Edits to an antibody Fv against a Corynebacterium N-acetyltransferase

Target N-acetyltransferase: MEQTSSPGTNAAQGDSRLEVSRTESSYLLDVEGQRAGFADFLDRGEVRDFNHTVVFPEFRGRGLSAPLIEGALQDTRRAGLKVRPTCSAVARFIEGNPEYQDLVVQEG

Starting Fv: VH: QVQLQESGPGLVKPSETLSLTCAVSGHSISSYYYWGWIRQPPGRGLEWIGSILSNGYTSTNPSLKSRATISVDTSKNQFSLKLNSVTAADTAVYYCARSFNDDGAFDYWGQGTLVTVSS VL: DIQLTQSPSFLSASVGDRVTIICRASQGTDYLLAWYQQKPGKAPKLLIYANSKLQSGVPSRFSGSGSGTEFTLTISSLQPEDFATYYCQQDVRGLSTFGQGTKVEIK

Here is the predicted structure of the unmutated complex.
């Protein structure tokens, strides 16, 4: 049973149907109903710490981490949380998409 | 800084096993990158051998899949290549490298180590 | 099975020239391409990833373009340090493939 996006977003990229959904600890990416990757997080107070991002080998080469991470950041904003981009994939995405910089928790 | 360094014997006899290790410093191998092996015969182009995640998930060049084994040791922050039944055609510079898990580009490379298969 | 074919295989040019190298993929329209520079005795260095994104620390005279099956690396004004061999690369569902290389030599 494929999980539909309830607190996350549905995103389309090209002809593929992409869905981003959330569990207690991960954002999940589905491509045409097949699990393509995930972004793990840990909440500490009002900060969501993104610490692992994976696109499975069968789905590599298409840049699919971008819609996954964007869906995750949009959901995190709607939840009123800040982001700690511990995962380099999330940090790289935010660097290239500065409209999400306001979510980044300010630390030393 | 992230640094990768290949090590292993520079000379291997035909039919034996080529065994190399890549030591990673300045970054945890448990992070979400693929860790790859690429080789280059003298005067020739680059050939990808395979890549591994820290959990052991591997992708291997189909032309080498029957002979190549890639493994990871997270406690030593290292990953390794074994290539069985080598011939002179396996003489090459062997590189280890790190790639992002979604686009496959290799952003950090070791300096390379020449392995010669002598008959 | 993806094959990447570069053209030309050899290129002779002068400092200041605009240099263009083409990489053609045998199939696939959604897959991203990377470009590398390699000097003799050294490891390859990433220049361009995701078709057109410049790697940190790479001079802006390098640019990448294209999508689908045809991709281009351009050096807008060739410098003495740019004489090297250039490779394209794709990852297709976890399987990585390099082009055969393009050697850029001083004229």
């Amino acid at each position: 049973m494929e999980q539909t996006s309830s607190p996350g977003t549905n995103a389309a990229q090209g002809d593929s149907r992409l869905e981003v959904s959330r569990t207690e600890s991960s954002y999940l990416l589905d491509v045409e109903g097949q699990r393509a990757g995930f972004a793990d997080f840990l909440d500490r107070g009002e900060v969501r710490d993104f610490n692992h991002t994976v696109v499975f080998p069968e789905f590599r080469g298409r840049g699919l981490s971008a819609p996954l991470i964007e869906g995750a950041l949009q959901d995190t904003r709607r939840a009123g949380l800040k982001v700690r981009p511990t995962c380099s994939a999330v940090a790289r995405f935010i660097e290239g998409n500065p409209e999400y910089q306001d979510l980044v928790v300010q630390e030393g | 800084q992230v640094q990768l360094q290949e090590s292993g014997p520079g000379l291997v006899k035909p039919s034996e096993t080529l065994s190399l290790t890549c030591a990673v410093s300045g970054h945890s191998i448990s992070s979400y990158y693929y860790w790859g092996w690429i080789r280059q015969p003298p005067g020739r182009g680059l050939e990808w051998i395979g890549s591994i995640l820290s959990n052991g998930y591997t992708s291997t060049n189909p032309s080498l899949k029957s002979r190549a084994t890639i493994s990871v040791d997270t406690s030593k922050n290292q990953f390794s290549l074994k290539l069985n039944s080598v011939t002179a055609a396996d003489t090459a510079v062997y590189y280890c490298a790190r790639s992002f898990n979604d686009d496959g580009a290799f952003d950090y490379w070791g300096q390379g180590t020449l392995v010669t298969v002598s008959s | 099975d993806i094959q990447l074919t570069q053209s030309p295989s050899f290129l002779s040019a002068s400092v200041g020239d605009r240099v263009t190298i083409i990489c053609r993929a045998s199939q696939g329209t959604d897959y991203l391409l990377a470009w590398y520079q390699q000097k003799p005795g050294k490891a390859p260095k990433l220049l361009i990833y995701a078709n057109s994104k410049l790697q940190s620390g790479v001079p802006s005279r390098f640019s990448g373009s294209g999508s689908g099956t045809e991709f281009t690396l351009t050096i807008s004004s060739l410098q003495p340090e740019d004489f090297a061999t250039y490779y394209c690369q794709q990852d297709v569902r976890g399987l990585s493939t390099f082009g055969q290389g393009t050697k850029v030599e001083i004229k």

The site on the target ran from a strand (His52 to Val55), through helical Pro57 and Glu58, into a loop (Arg60 to Gly63) and on to Ser65. A helix bearing Ser88, Ala89 and Arg92 completed it. All structures were computed, and the effects on binding were predicted from them, not measured. Numbering is sequential along each chain. Antibody residues are marked VH or VL, and unmarked residues are the target's.

The first variant combined VH D102L and VL D30N. VH Asp102, in CDR-H3, had lain against Val55, Gly63 and Ser65 and hydrogen-bonded to Ser65 and the Gly61 backbone, while VL Asp30 had formed a salt bridge with Arg62. The pair ranked far worse than the starting Fv, which remained the working design. The variant could not be placed reliably on the target. Leucine probably could not satisfy the polar groups around Ser65, though the lost VL charge may also have mattered.

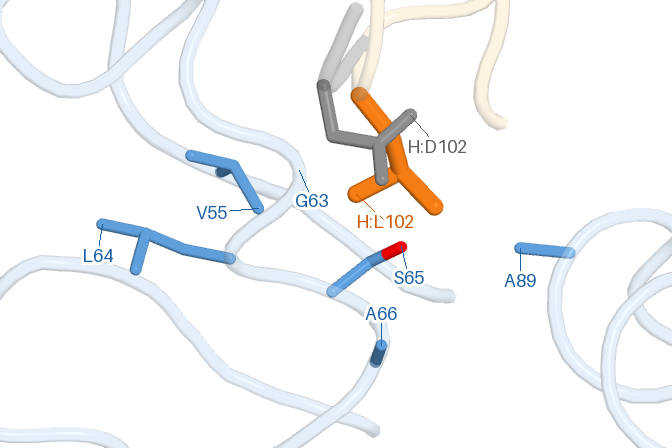
VH D102L laid onto the earlier pose near Val55, Gly63 and Ser65, with the old side chain gray, the new one orange and target residues blue. Only one of the repeated predictions is pictured each time, with dashes for its possible hydrogen bonds; the text counts only contacts that most of the models share.

VL L32N changed a CDR-L1 leucine that had rested on Arg62 and shared a backbone hydrogen bond with Gly61. The calculation strongly disfavored it. No dependable binding arrangement emerged, but a small polar amide was plausibly a poor substitute for leucine against the aliphatic part of Arg62.

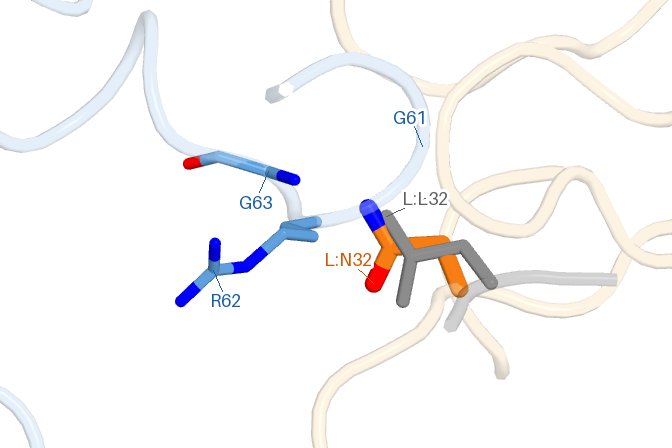
VL L32N beside Gly61, Arg62 and Gly63.

VH G104R, VL Y49G and VL R93Y came together. VH Gly104 had grazed Arg60, VL Tyr49 had leaned on Arg92, and VL Arg93 had contacted Glu58 and bonded backbone to backbone with Arg60. By the model, this variant was much less likely to bind. Its position was uncertain, and a new positive charge near Arg60 and the loss of the ring against Arg92 were both possible causes.

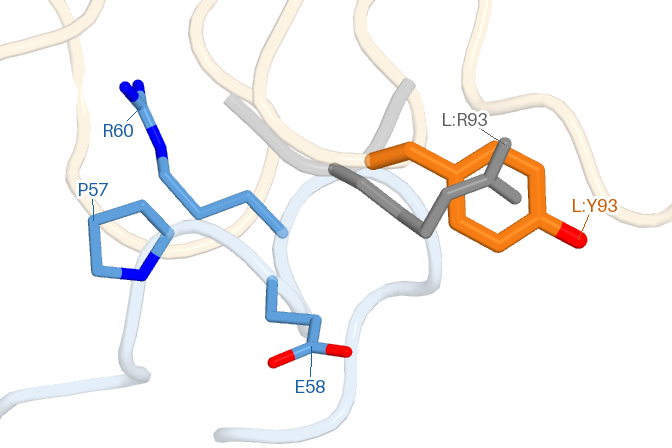
VL R93Y laid onto the earlier pose, near Pro57, Glu58 and Arg60.

VL L32P put proline in place of the leucine that had touched Arg62 and paired with the Gly61 backbone. It was expected to be a much weaker binder, and no trustworthy pose was found. Proline lacks an amide hydrogen and restricts the backbone, so it may have disrupted that pairing as well as the leucine's packing.

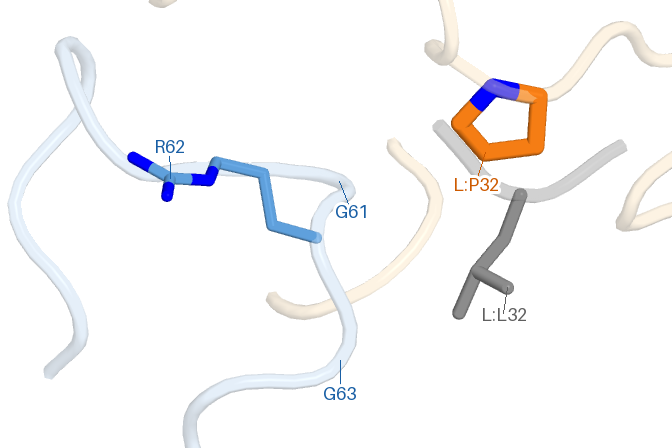
VL L32P next to the loop of Gly61, Arg62 and Gly63.

VH F100H and VH A105D both fell in CDR-H3. The phenylalanine had lain against Arg92 and bonded through its backbone to Arg60, and the alanine had made no lasting contact. The calculation favored the pair, which entered the working design. VH His100 stayed against Arg92 and added a hydrogen bond to it, while VH Asp105 formed a salt bridge with the same arginine. Giving Arg92 more polar partners probably helped, although neither edit was tested alone.

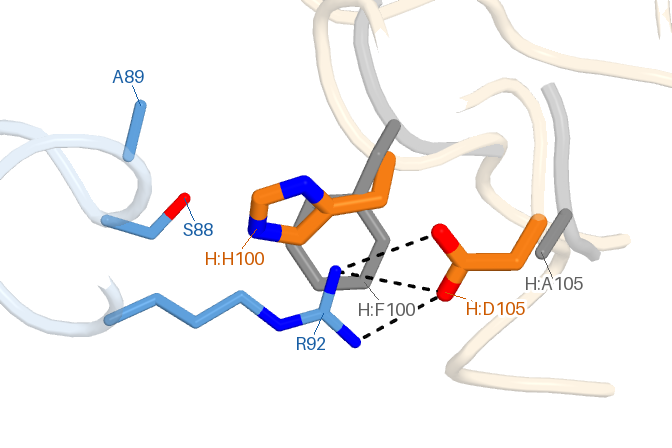
VH F100H and VH A105D with Ser88, Ala89 and Arg92.

VH N101S shortened an asparagine that had hydrogen-bonded to the Thr53 backbone and, through its own backbone, to Arg60. The variant ranked about level with the working design and was not kept. Serine retained only the Arg60 bond, suggesting that the link to Thr53 was dispensable.

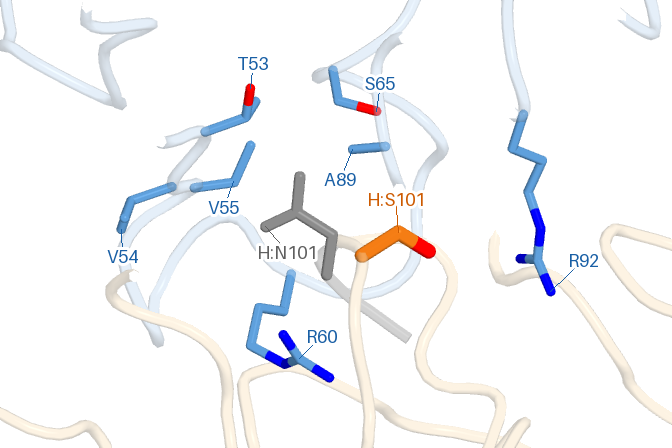
VH N101S near Thr53, Val54, Val55 and Arg60.

The next variant carried VH G104E, VL D91Y and VL R93H. VH Gly104 had only brushed Arg60, VL Asp91 had formed a salt bridge with it, and VL Arg93 had met Glu58 and the Arg60 backbone. The combination was computed to be unfavorable. VH Glu104 made its own salt bridge to Arg60 and VL Tyr91 lay against Arg60 and Gly61, but VL His93 lost steady contact, and VH Asp102 let go of Gly63 and the Leu64 backbone. A looser fit around the loop may have outweighed the replacement salt bridge.

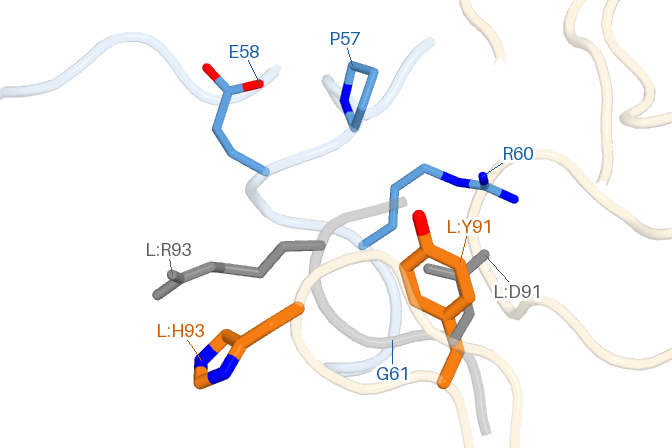
VL D91Y and VL R93H with Pro57, Glu58, Arg60 and Gly61.

VH Y32D replaced a CDR-H1 tyrosine that had rested on His52 and Val54. It ranked better and was carried forward. The aspartate hydrogen-bonded to Ser88, while VH Asn101 lost its bond to Thr53. A short hydrogen-bond acceptor facing the helix apparently suited this position better than a ring on the strand.

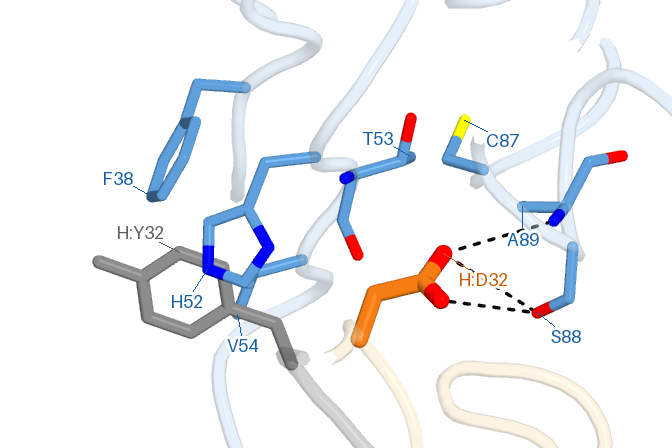
VH Y32D among His52, Val54, Cys87 and Ser88.

VH N101D put a charge where asparagine had contacted Val54 and hydrogen-bonded to the Val55 backbone and to Arg60. The model made this variant less likely to bind. Only the backbone bond to Arg60 survived, and VH Asp32 turned from Ser88 toward His52 and Thr53. Losing the amide's hydrogen-bond donor, or repulsion between the two aspartates, could have been responsible.

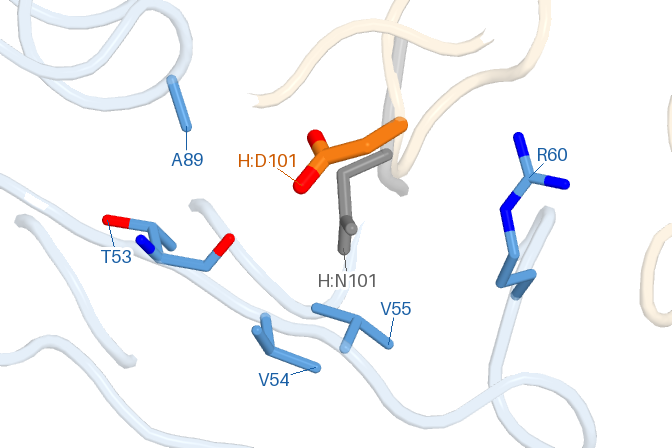
VH N101D beside Val54, Val55 and Arg60.

VL R93L exchanged the CDR-L3 arginine that had lain along Glu58 and bonded to the Arg60 backbone. A weaker binder was expected. Leucine kept the backbone bond but lost Glu58, while VH Tyr34 gained contact with Pro57. A hydrophobic side chain was perhaps ill suited to these charged surroundings.

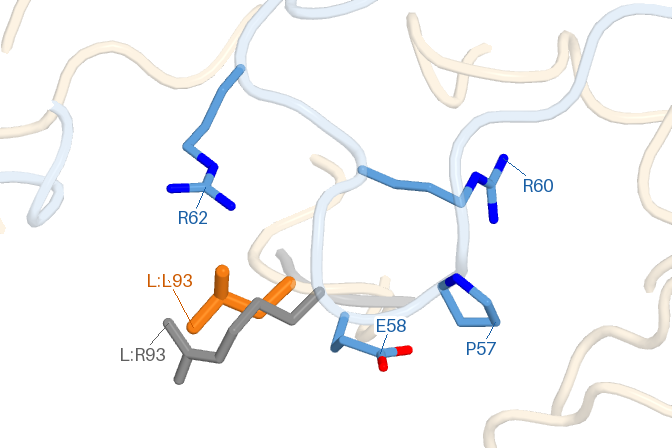
VL R93L near Pro57, Glu58 and Arg60.

VH F106Y, VL D91Q and VL R93E were introduced together. VH Phe106 had made no regular contact, VL Asp91 had paired its charge with Arg60, and VL Arg93 had touched Glu58 and the Arg60 backbone. The set was computed to be favorable and became the working design. VL Gln91 hydrogen-bonded to Arg60 and fitted against both Arg60 and Gly61, whereas VL Glu93 only skimmed the target and VH Tyr106 still had no steady contact. VL Leu32 replaced VL Tyr31 against Gly61, VH Tyr34 reached Pro57, and VH Leu53 reached Val54. Closer packing overall may explain the gain, which could not be assigned to one edit.

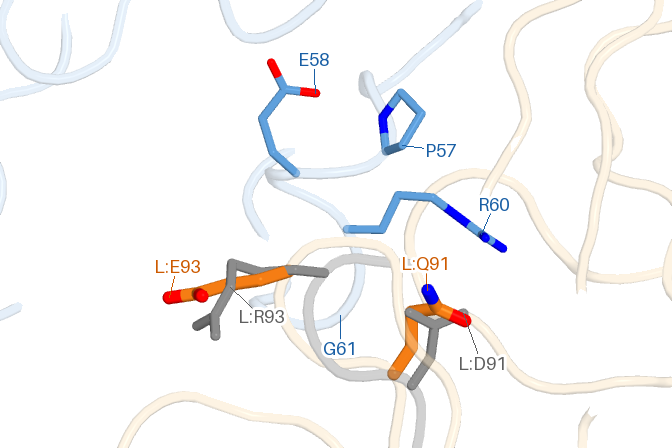
VL D91Q and VL R93E with Pro57, Glu58, Arg60 and Gly61.

VL L32N was then made in this new background, where the leucine had covered Gly61 and Arg62. It ranked worse. Asparagine preserved the backbone bond to Gly61 but lost the packing against both residues, and VL Gln91 also came away from Gly61. This suggested that the leucine side chain mattered in its own right.

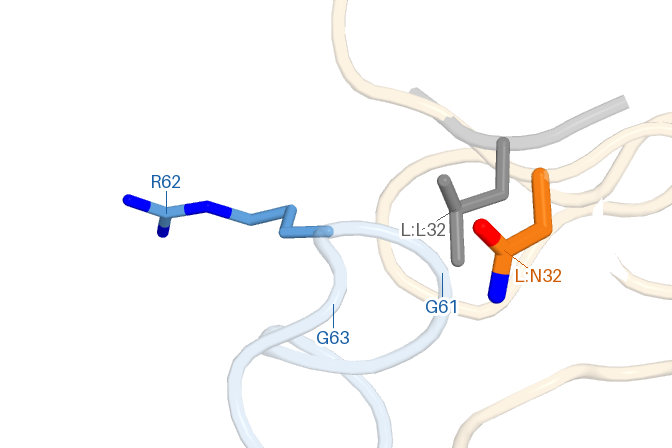
VL L32N in the updated background, with Gly61, Arg62 and Gly63.

Another variant paired VL L32N with VH S31D. The leucine had sat against Gly61 and Arg62, and the serine had just reached His52. The calculation disfavored the pair. VL Asn32 again kept only its backbone bond, VH Asp31 found no steady partner, and VH Asp32 left Ser88 and Ala89 for His52 and Thr53. The missing leucine could have been enough to explain the result.

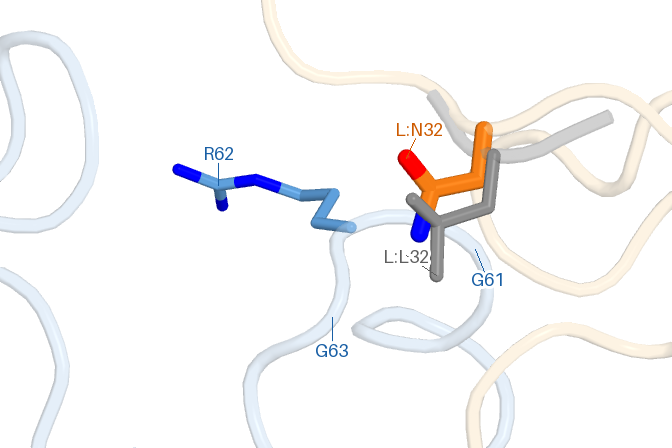
VL L32N from the paired variant, beside Gly61, Arg62 and Gly63.

VH S31D, VH L53F and VH N101D followed. The serine had grazed His52, the leucine had touched Val54, and the asparagine had engaged Val54, Val55 and Arg60. The ranking was essentially unchanged, and the working design stood. VH Asp101 kept the bonds to Val55 and Arg60 and added a salt bridge to Arg60. However, VH Phe53 scarcely met Val54, VH Asp31 had no lasting contact, and VH Asp32 again swung from the helix to the strand. The gains and losses may have cancelled.

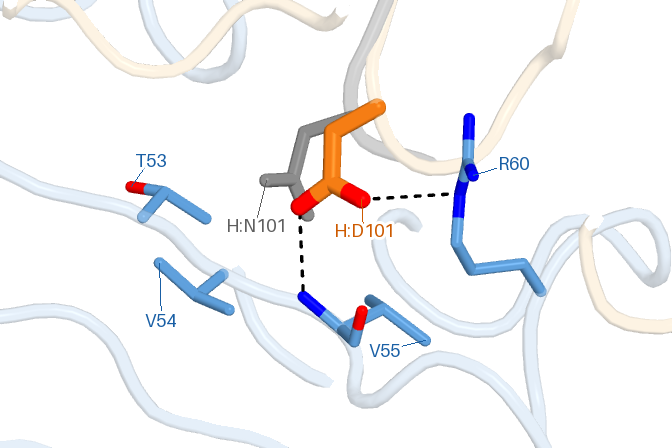
VH N101D from the triple variant, with Thr53, Val54, Val55 and Arg60.

VL G94S added a side chain where glycine had shared a backbone hydrogen bond with Pro57. The calculation neither favored nor disfavored it, and it was not adopted. Serine kept the bond and rested on Pro57. VL Glu93 gained contacts with Glu58 and Arg60, and VL Tyr31 displaced VL Leu32 from its packing on Gly61. There seemed to be room for a small side chain, but no net benefit.

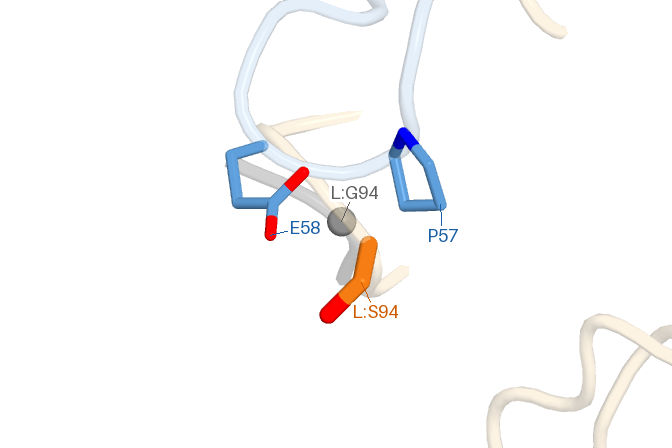
VL G94S next to Pro57 and Glu58.

VH N101D and VL L32N were also combined, changing the asparagine that had met Val54, Val55 and Arg60 and the leucine that had covered Gly61 and Arg62. This variant was expected to be a far weaker binder. VH Asp101 bonded to Val55 and formed a salt bridge with Arg60, but lost Val54 and its backbone bond to Arg60. VL Asn32 held only its backbone bond. VH Leu53 also left Val54, VL Gln91 left Gly61, and VH Asp32 lost its bond to Ala89. The salt bridge apparently could not offset losses on both strand and loop.

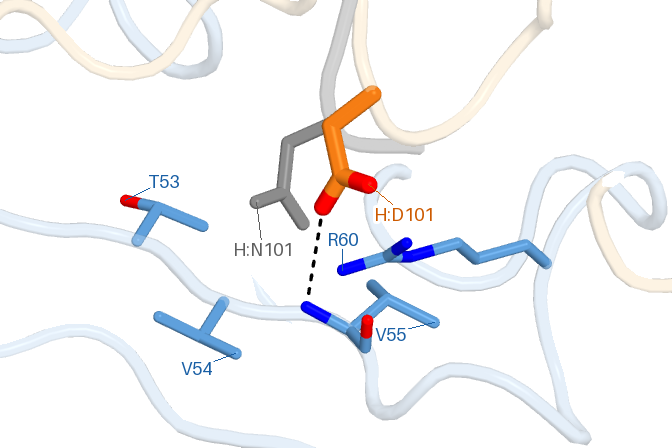
VH N101D from the double variant, near Val54, Val55 and Arg60.

The best design overall carried VH Y32D, F100H, A105D and F106Y with VL D91Q and R93E. It ranked far better than the start, and its interface was predicted with confidence.

Final Fv: VH: QVQLQESGPGLVKPSETLSLTCAVSGHSISSDYYWGWIRQPPGRGLEWIGSILSNGYTSTNPSLKSRATISVDTSKNQFSLKLNSVTAADTAVYYCARSHNDDGDYDYWGQGTLVTVSS VL: DIQLTQSPSFLSASVGDRVTIICRASQGTDYLLAWYQQKPGKAPKLLIYANSKLQSGVPSRFSGSGSGTEFTLTISSLQPEDFATYYCQQQVEGLSTFGQGTKVEIK

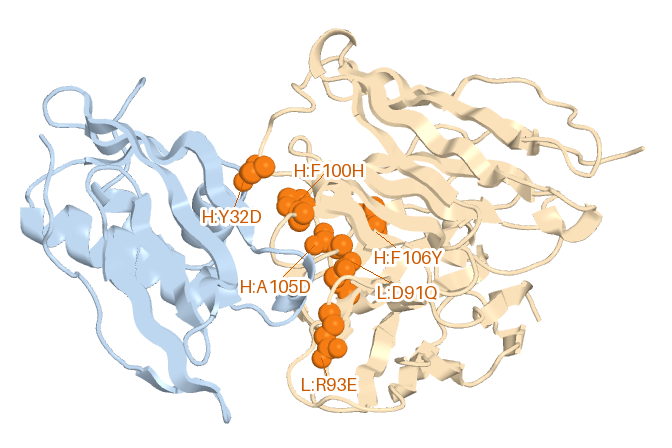
The final complex, with the target pale blue, the Fv pale orange and side chains that differ from the start as orange spheres.

The predictions favored a binder that surrounded Arg60 and Arg92 with polar partners. Arg92 took VH His100, the acidic VH Asp103 and VH Asp105, and the ring of VL Tyr49. Arg60 took neutral hydrogen bonds from VH Ser99, VL Gln91 and the CDR-H3 backbone, and variants that added a salt bridge to it ranked no better. Elsewhere, the predictions favored a short acceptor at VH 32 facing Ser88 and hydrophobic leucine at VL 32 against Gly61 and Arg62. The best design also kept VH Asp102 at Ser65, a small neutral polar residue at VH 101, and VH Tyr34 and VH Tyr57 against Pro57. The clearest things to avoid were asparagine or proline at VL 32, leucine at VL 93, and aspartate introduced alone at VH 101. Replacing VH Asp102 or VL Tyr49 also looked risky, though each was changed only alongside other edits.